A binder for the putative toxin-antitoxin system antitoxin component (TIGR02293 family) faces a chemically mixed site. Aromatic and aliphatic side chains lie among acidic residues, an arginine and stretches of loop backbone, so covering the nonpolar surface risks stripping water from groups that need polar partners.

Target sequence: MSMATIARKTVAQFVPSSSIAKAARIQPGRSLGLKRMELPTLLKVITSGLRWSAVESFLQESGFTQLQLAQYLGIPVRTLARRKEAGGLDENESERLLRLSEIYDAALDLFAGDKADAREWLLSPVRGLNNSRPIDYARTDYGAREVRNLIGRLEHGVFS

The starting design was a 72-residue minibinder that met the target mainly through three strands.

Starting sequence: MKVIFKEIKVYRKGEGSYLAILKEYEDGKEYISAVGFNPGVDLDDVLEALGVPEEFYEILKEIIEELIKALQ

The two are predicted to dock like this:
């Protein structure tokens, strides 16, 4: 039995994706609340560890819970709570959060800015990923690349 | 256990393409199917990529056509 519940959207605005990087400035995942910066600066930020304010920005922007983030980072939620008191994440956790934020940004763009739909897609088994959740794929560089490839195919329409 | 289609959405993307999202329920779990497509494509191909059984093609094509009209 098919029950089609229609969620109509206003015309989705085309989101320009081109990055003009002649000055080597990069926008870290927008949900982190960080400004555009040069690559060497971004590497120093990651090596030093993302500050807790970036974590708070991500949680607020994405709507992920602390439990969901801790599961993605591969740490107990209690450990994530200690990172708040310490002022930020370690390098490995920061690199993982940066990766997730970039995938969230791509998913948000895919869903025309609908935060709830982007989050739900990332947290749901997706047929195009062998019934796996995109957030689980994104735990590794290889899996994250597969999620980005899928988003790219969906963005540009695979049928012509 | 049967697959139950709970929700279908269509988004208009840049460059004029569309994204169709189908939420379905199978064996106690919700799954999302998604397909991107260009204007003028045969919607049967879209529904096939979404995994829709052919018995539902007529009704879901009408719904998708209505959603596309609402996006224009």
């Amino acid at each position: 039995m098919s029950m089609a519940t229609i969620a109509r959207k206003t015309v989705a605005q085309f989101v320009p994706s081109s990055s003009i990087a002649k000055a080597a400035r990069i926008q870290p995942g927008r949900s982190l609340g960080l400004k555009r910066m040069e690559l060497p600066t971004l590497l120093k930020v990651i090596t030093s560890g993302l500050r807790w304010s970036a974590v708070e920005s991500f949680l607020q922007e994405s709507g992920f819970t602390q439990l969901q983030l801790a599961q993605y980072l591969g740490i107990p939620v209690r450990t994530l709570a200690r990172r708040k008191e310490a002022g930020g994440l370690d390098e490995n956790e920061s690199e993982r959060l940066l990766r997730l934020s970039e995938i969230y940004d791509a998913a948000l763009d895919l869903f025309a800015g609908d935060k709830a739909d982007a989050r739900e897609w990332l947290l749901s088994p997706v047929r195009g990923l062998n019934n796996s959740r995109p957030i689980d794929y994104a735990r590794t560089d290889y899996g994250a690349r597969e999620v980005r490839n899928l988003i790219g195919r969906l963005e540009h329409g695979v049928f012509s | 256990m049967k697959v139950i289609f709970k929700e279908i959405k269509v988004y208009r993307k840049g460059e004029g393409s569309y994204l169709a999202i189908l939420k379905e329920y199978e064996d106690g779990k919700e799954y999302i199917s998604a397909v991107g497509f260009n204007p003028g494509v045969d919607l049967d191909d879209v529904l096939e990529a979404l995994g829709v059984p052919e018995e539902f093609y007529e009704i879901l094509k009408e719904i998708i056509e209505e959603l596309i009209k609402a996006l224009q």

All structures and outcomes here come from computed predictions of the interface, not from measurement.

## Round 1

R12F, I32Q, F37T and L71F left predicted affinity about the same, so the starting sequence remained the working design. On strand 3, Gln32 gained a hydrogen bond to target Ser124 but gave up packing against target Glu120, while the smaller Thr37 lost the contact with target Phe159. Positions 12 and 71 stayed clear of the target. Gains and losses may have balanced in the shifted pose.

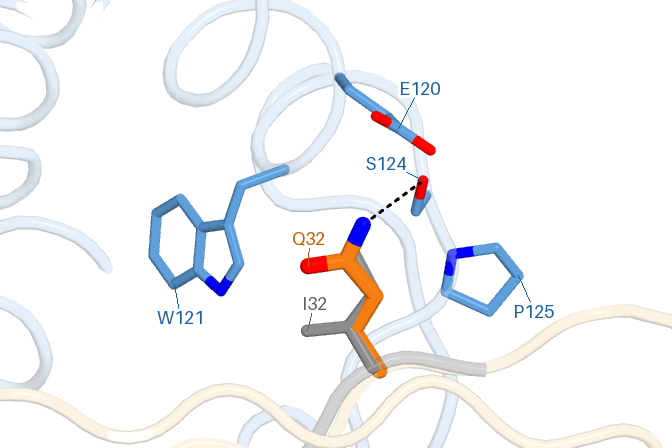
I32Q near target Glu120, Trp121, Ser124 and Pro125, with the old binder laid onto the new pose, the old side chain gray, the new one orange and target residues blue. Dashes in these pictures mark polar contacts in a single prediction; the text counts only contacts that most of the models share.

## Round 2

E26D and G36N made little difference to predicted binding and were set aside. Asp26 on strand 2 preserved the salt bridge to target Arg127. On strand 3, Asn36 replaced glycine's glancing contacts with hydrogen bonds to the backbone of target Leu154, Glu155 and Val158. The pose shifted, however, and binder Ile32 lost its backbone bond to target Pro125, possibly offsetting the gain.

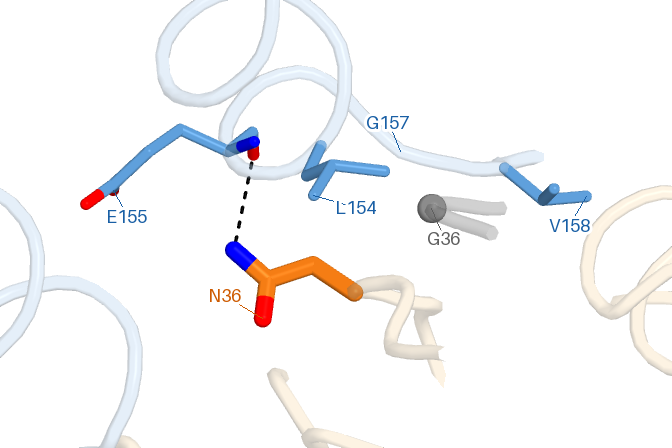
G36N beside target Leu154, Glu155, Gly157 and Val158.

## Round 3

E7S and L19F were predicted to weaken binding greatly and were discarded. Leu19 on strand 2 had nestled against target Leu110, Phe111 and Leu154, whereas binder Glu7 had no stable partner. The mutant could not be placed reliably, so crowding by the larger ring is only a plausible explanation.

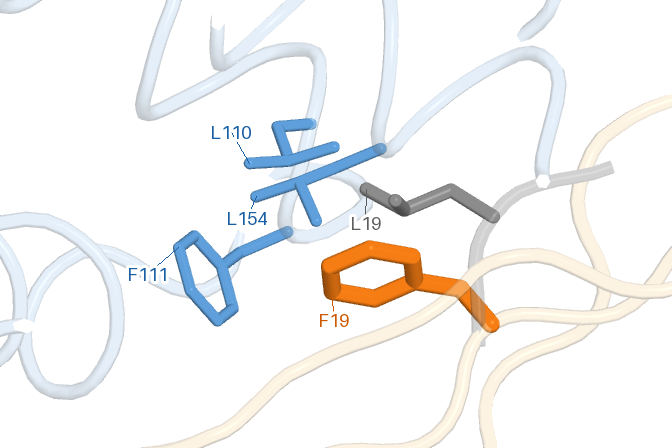
L19F with target Leu110, Phe111 and Leu154.

## Round 4

With R12H and E30Y, predicted affinity held roughly level, and neither was adopted. Tyr30 removed a strand 3 negative charge near target Glu120 but only grazed target Pro125, and binder His12 merely brushed target Ala112. Relieving that repulsion was apparently insufficient here.

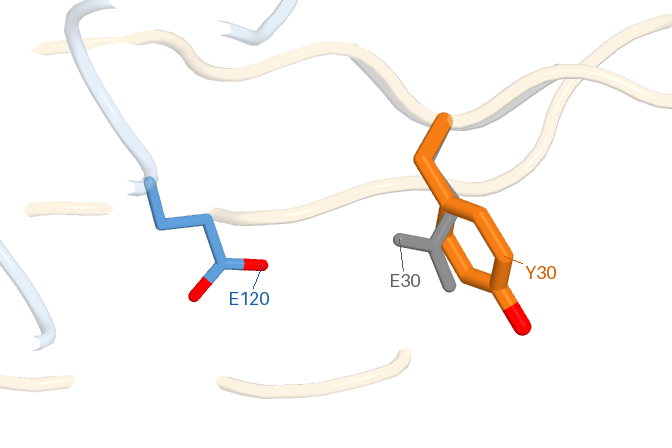
E30Y near target Glu120.

## Round 5

K13R, E30R, A34P and G36N were together expected to enhance affinity, and all entered the working design. Binder Arg30 turned the repulsion with target Glu120 into a salt bridge. On the same strand, Pro34 extended alanine's packing on target Leu154 to Leu110 and Phe111, and Asn36 again bonded to the target's backbone. Arg13 on strand 1 kept lysine's bonds to the backbone of target Asp109 and Leu110 and its bridge to Glu155. The pose also moved, and no single mutation can take the credit.

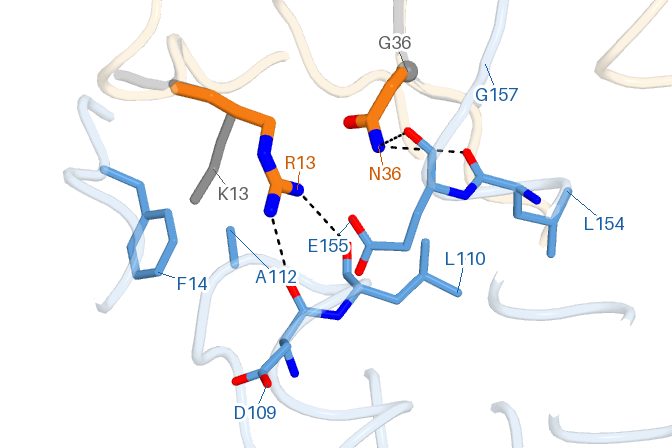
K13R and G36N near target Asp109, Leu110, Leu154 and Glu155, with the old binder laid onto the new pose.

## Round 6

Predicted affinity rose with K29I alone, which was kept. Both side chains at this strand 3 position rested on target Pro125, so the contacts do not explain the gain. A branched hydrocarbon may simply suit the proline ring better than a flexible, charged lysine.

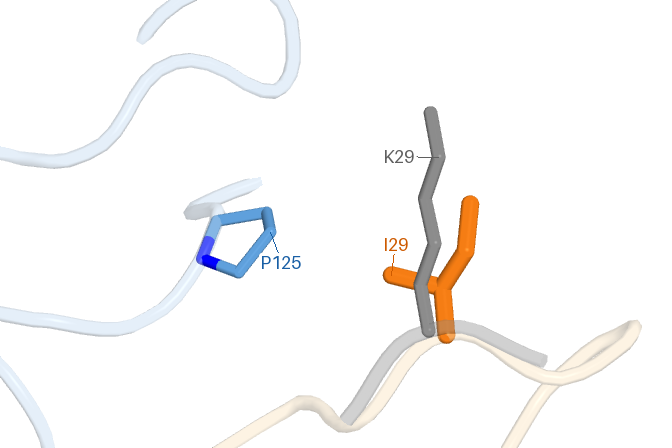
K29I beside target Pro125.

## Round 7

Y11W, L19T, I29V and V35M brought a steep fall in predicted affinity and were dropped. No reliable pose emerged. Previously, binder Tyr11 had hydrogen-bonded to target Asp114, Leu19 and Ile29 had covered target Phe111 and Pro125 respectively, and binder Val35 had made only faint contact. A small, polar threonine could cover Phe111 poorly, but any of the four might have contributed.

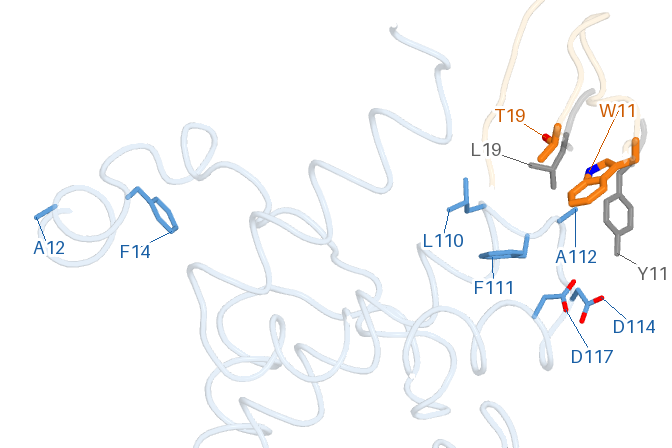
Y11W and L19T with target Leu110, Phe111, Asp114 and Asp117.

## Round 8

Y11K, N38S and L67K were predicted to strengthen binding and were carried forward. On strand 1, Lys11 replaced tyrosine's hydrogen bond with salt bridges to target Asp114 and Asp117, plausibly a better match for this acidic patch. Ser38, in a binder loop, retained its contacts with target Val158 and Phe159 and added a bond to the backbone of Ser160. Lys67 on helix 2 had no lasting contact, while a shift in pose brought binder Val46 against target Val158.

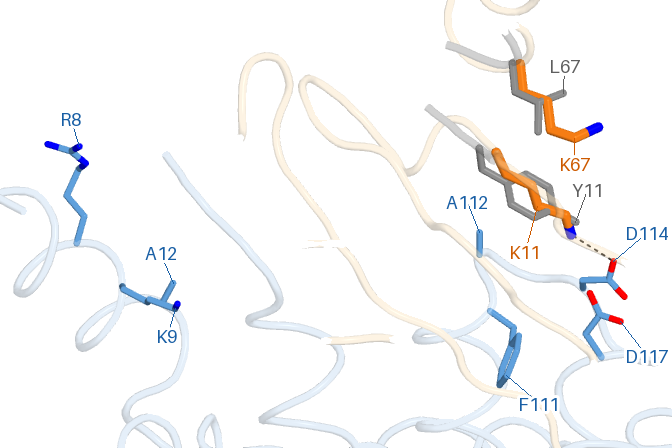
Y11K and L67K with target Arg8, Lys9, Phe111, Asp114 and Asp117.

## Round 9

Predicted affinity decreased with K23R, I29L and Y31L, leaving the working design unchanged. Arg23 on strand 2 preserved the bridges to target Asp117 and Glu120. The likelier costs lay on strand 3, where Leu29 scarcely reached target Pro125 and Leu31, lacking a hydroxyl, lost tyrosine's hydrogen bond to target Asn131.

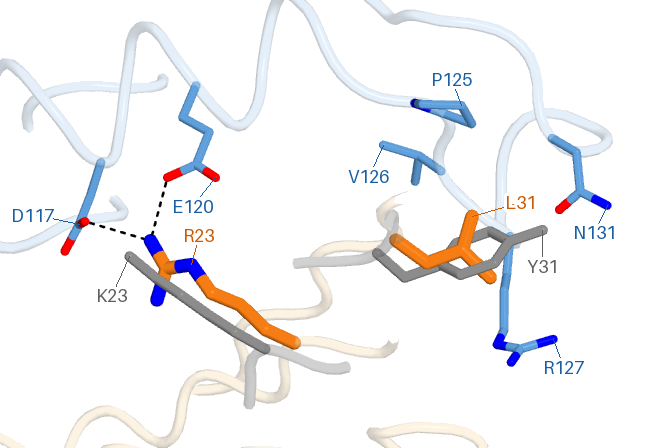
Y31L and K23R with target Asp117, Glu120, Pro125, Arg127 and Asn131.

## Round 10

L19Y, I29V and P34W were expected to reduce affinity sharply, and none was kept. All three retained their packing partners, and binder Tyr19 even bonded to the backbone of target Phe111. Elsewhere, binder Arg13, Lys23 and Tyr31 lost polar links to target Asp109, Asp117 and Asn131, respectively. Fitting two large rings against the hydrophobic patch may have strained the surrounding interface.

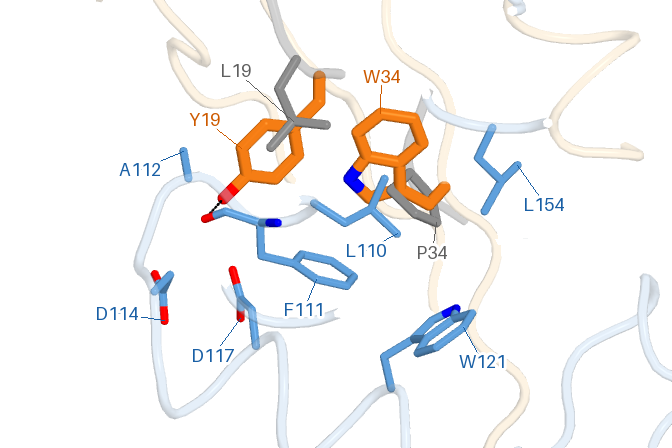
P34W and L19Y with target Leu110, Phe111, Trp121 and Leu154.

## Round 11

E26Y and P34L were predicted to weaken binding and were rejected. Binder Tyr26 forfeited the salt bridge to target Arg127, and binder Tyr31 lost its hold on Arg127 and Asn131. Leu34 stayed on the hydrophobic patch, exchanging target Leu110 for Trp121. The missing charge pair is a reasonable suspect, though its effect cannot be separated from replacing proline.

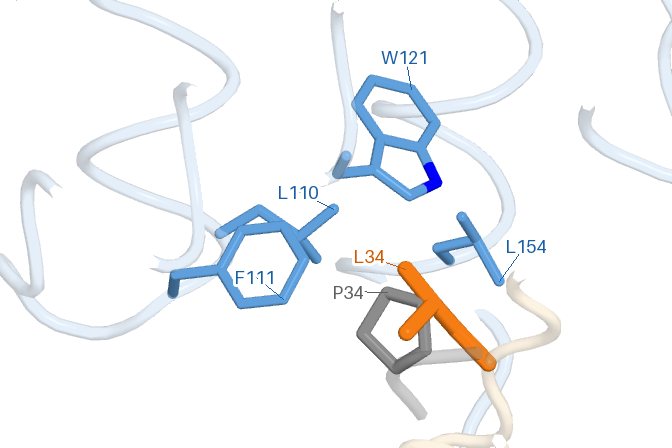
P34L among target Leu110, Phe111, Trp121 and Leu154.

## Round 12

After Y31D and S38I, predicted affinity fell substantially, so the working design stood. Binder Asp31 gained a salt bridge to target Arg127 but surrendered tyrosine's contacts with Pro125 and Asn131. Binder Ile38 still touched target Phe159 but lost serine's hydrogen bonds to Val158 and Ser160. The new charge pair apparently could not repay those losses.

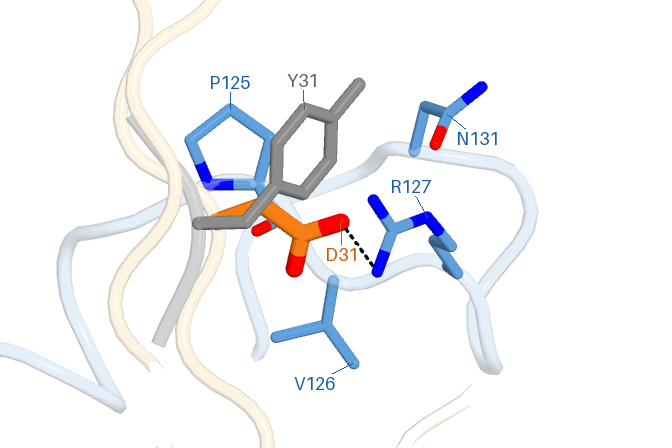
Y31D with target Pro125, Val126, Arg127 and Asn131.

## Round 13

E24H and V35I increased predicted affinity and joined the working design. On strand 3, Ile35 packed against target Leu154 and Gly157, which valine had only skimmed, and neighbouring Pro34 reached target Trp121. His24 on strand 2 gave up a salt bridge to target Arg127. Closer packing may have outweighed that loss, especially with binder Glu26 still pairing with the arginine.

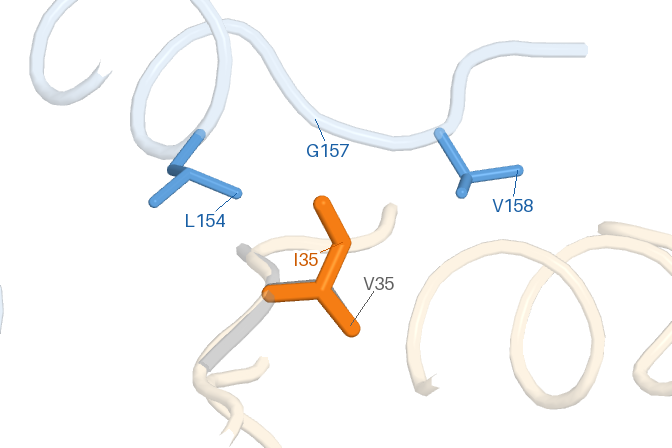
V35I beside target Leu154, Gly157 and Val158.

## Round 14

I32M left expected affinity essentially unchanged and was not retained. Methionine kept isoleucine's packing on target Phe111, Glu120 and Trp121 and also reached Asp117. Meanwhile, binder Lys11 gained a salt bridge as Lys9 and Lys23 each lost one. The position seemed to accept either nonpolar shape.

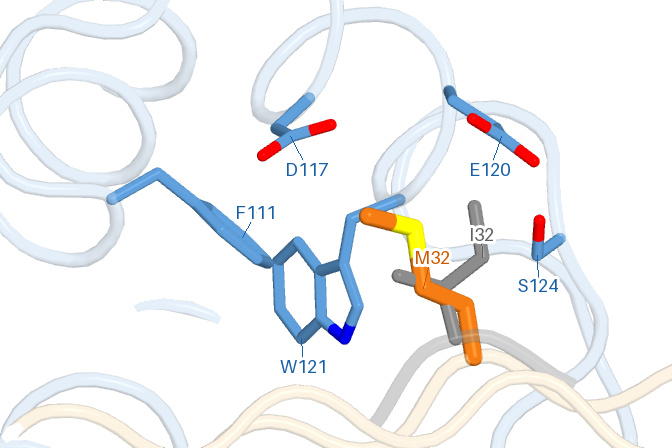
I32M with target Phe111, Asp117, Glu120, Trp121 and Ser124.

## Round 15

E26K and I35N were expected to reduce affinity and were discarded. Reversing the charge at binder position 26 removed the bridge to target Arg127. Polar Asn35 lost isoleucine's close packing, and binder Pro34 slipped off target Leu154. Either disruption could account for the decline.

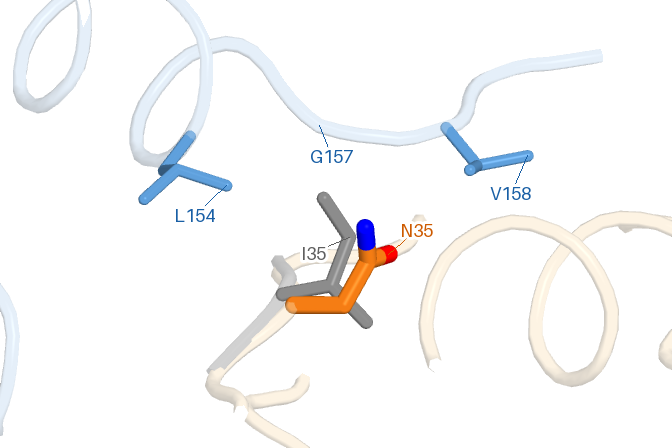
I35N near target Leu154, Gly157 and Val158.

## Round 16

With I8L and E26D, predicted affinity rose, and both were kept. The shorter Asp26 maintained the bridge to target Arg127, which gained a hydrogen bond with binder His24. Position 8 on strand 1 had no stable target contact before or after. Since E26D had also appeared in the neutral round 2, the gain might reflect its new histidine neighbour or an indirect effect of Leu8.

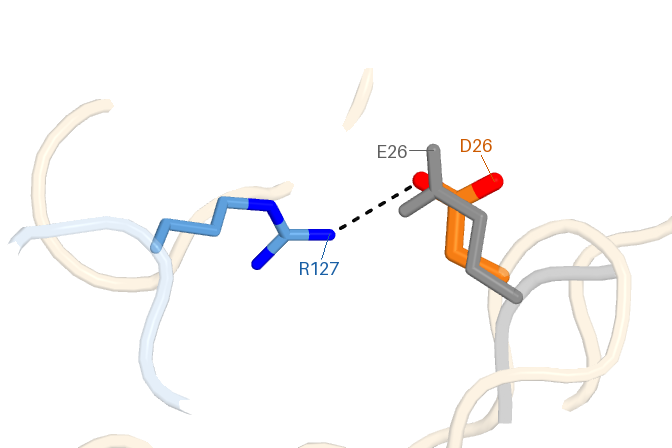
E26D beside target Arg127.

## What this target wants

The best design came from round 16 and was predicted to bind far more strongly than the start, with a confidently modelled interface. It carried I8L, Y11K, K13R, E24H, E26D, K29I, E30R, A34P, V35I, G36N, N38S and L67K.

Final sequence: MKVIFKELKVKRRGEGSYLAILKHYDDGIRYISPINFSPGVDLDDVLEALGVPEEFYEILKEIIEEKIKALQ

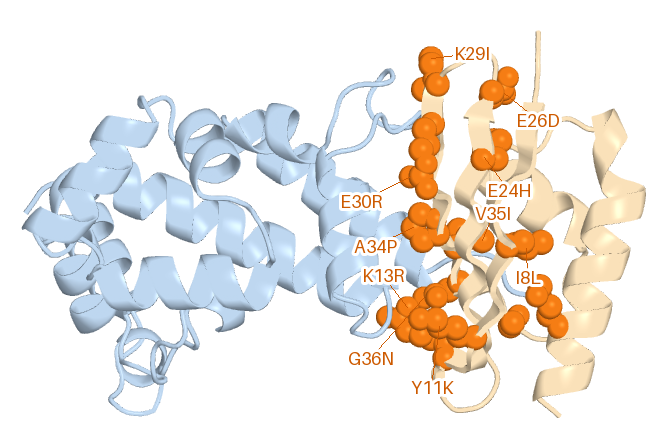
The final complex, with the target pale blue, the binder pale orange and side chains that differ from the start as orange spheres.

The predictions favored compact nonpolar side chains over target Leu110, Phe111, Trp121 and Leu154, supplied by binder Leu19, Ile21, Ile32, Pro34 and Ile35. Around that patch they favored complementary charges: basic residues at binder positions 9, 11, 23 and 30 facing target Asp114, Asp117 and Glu120, and an acid at binder position 26 facing target Arg127.

At the edges, binder Ile29 and Tyr31 covered target Pro125, with the tyrosine also bonding to target Asn131. Binder Arg13, Asn36 and Ser38 provided hydrogen bonds to the target's backbone, while binder Phe37, Val41 and Val46 gathered around target Val158.

Only Ile29's benefit was isolated, so the other preferences are inferred from combined mutations and modelled contacts. With that caution, the predictions argued against aromatic or small polar residues at binder position 19, bulky ones at 34, a polar one at 35, and giving up the acid at 26, the tyrosine at 31 or the hydrogen bonding at 38.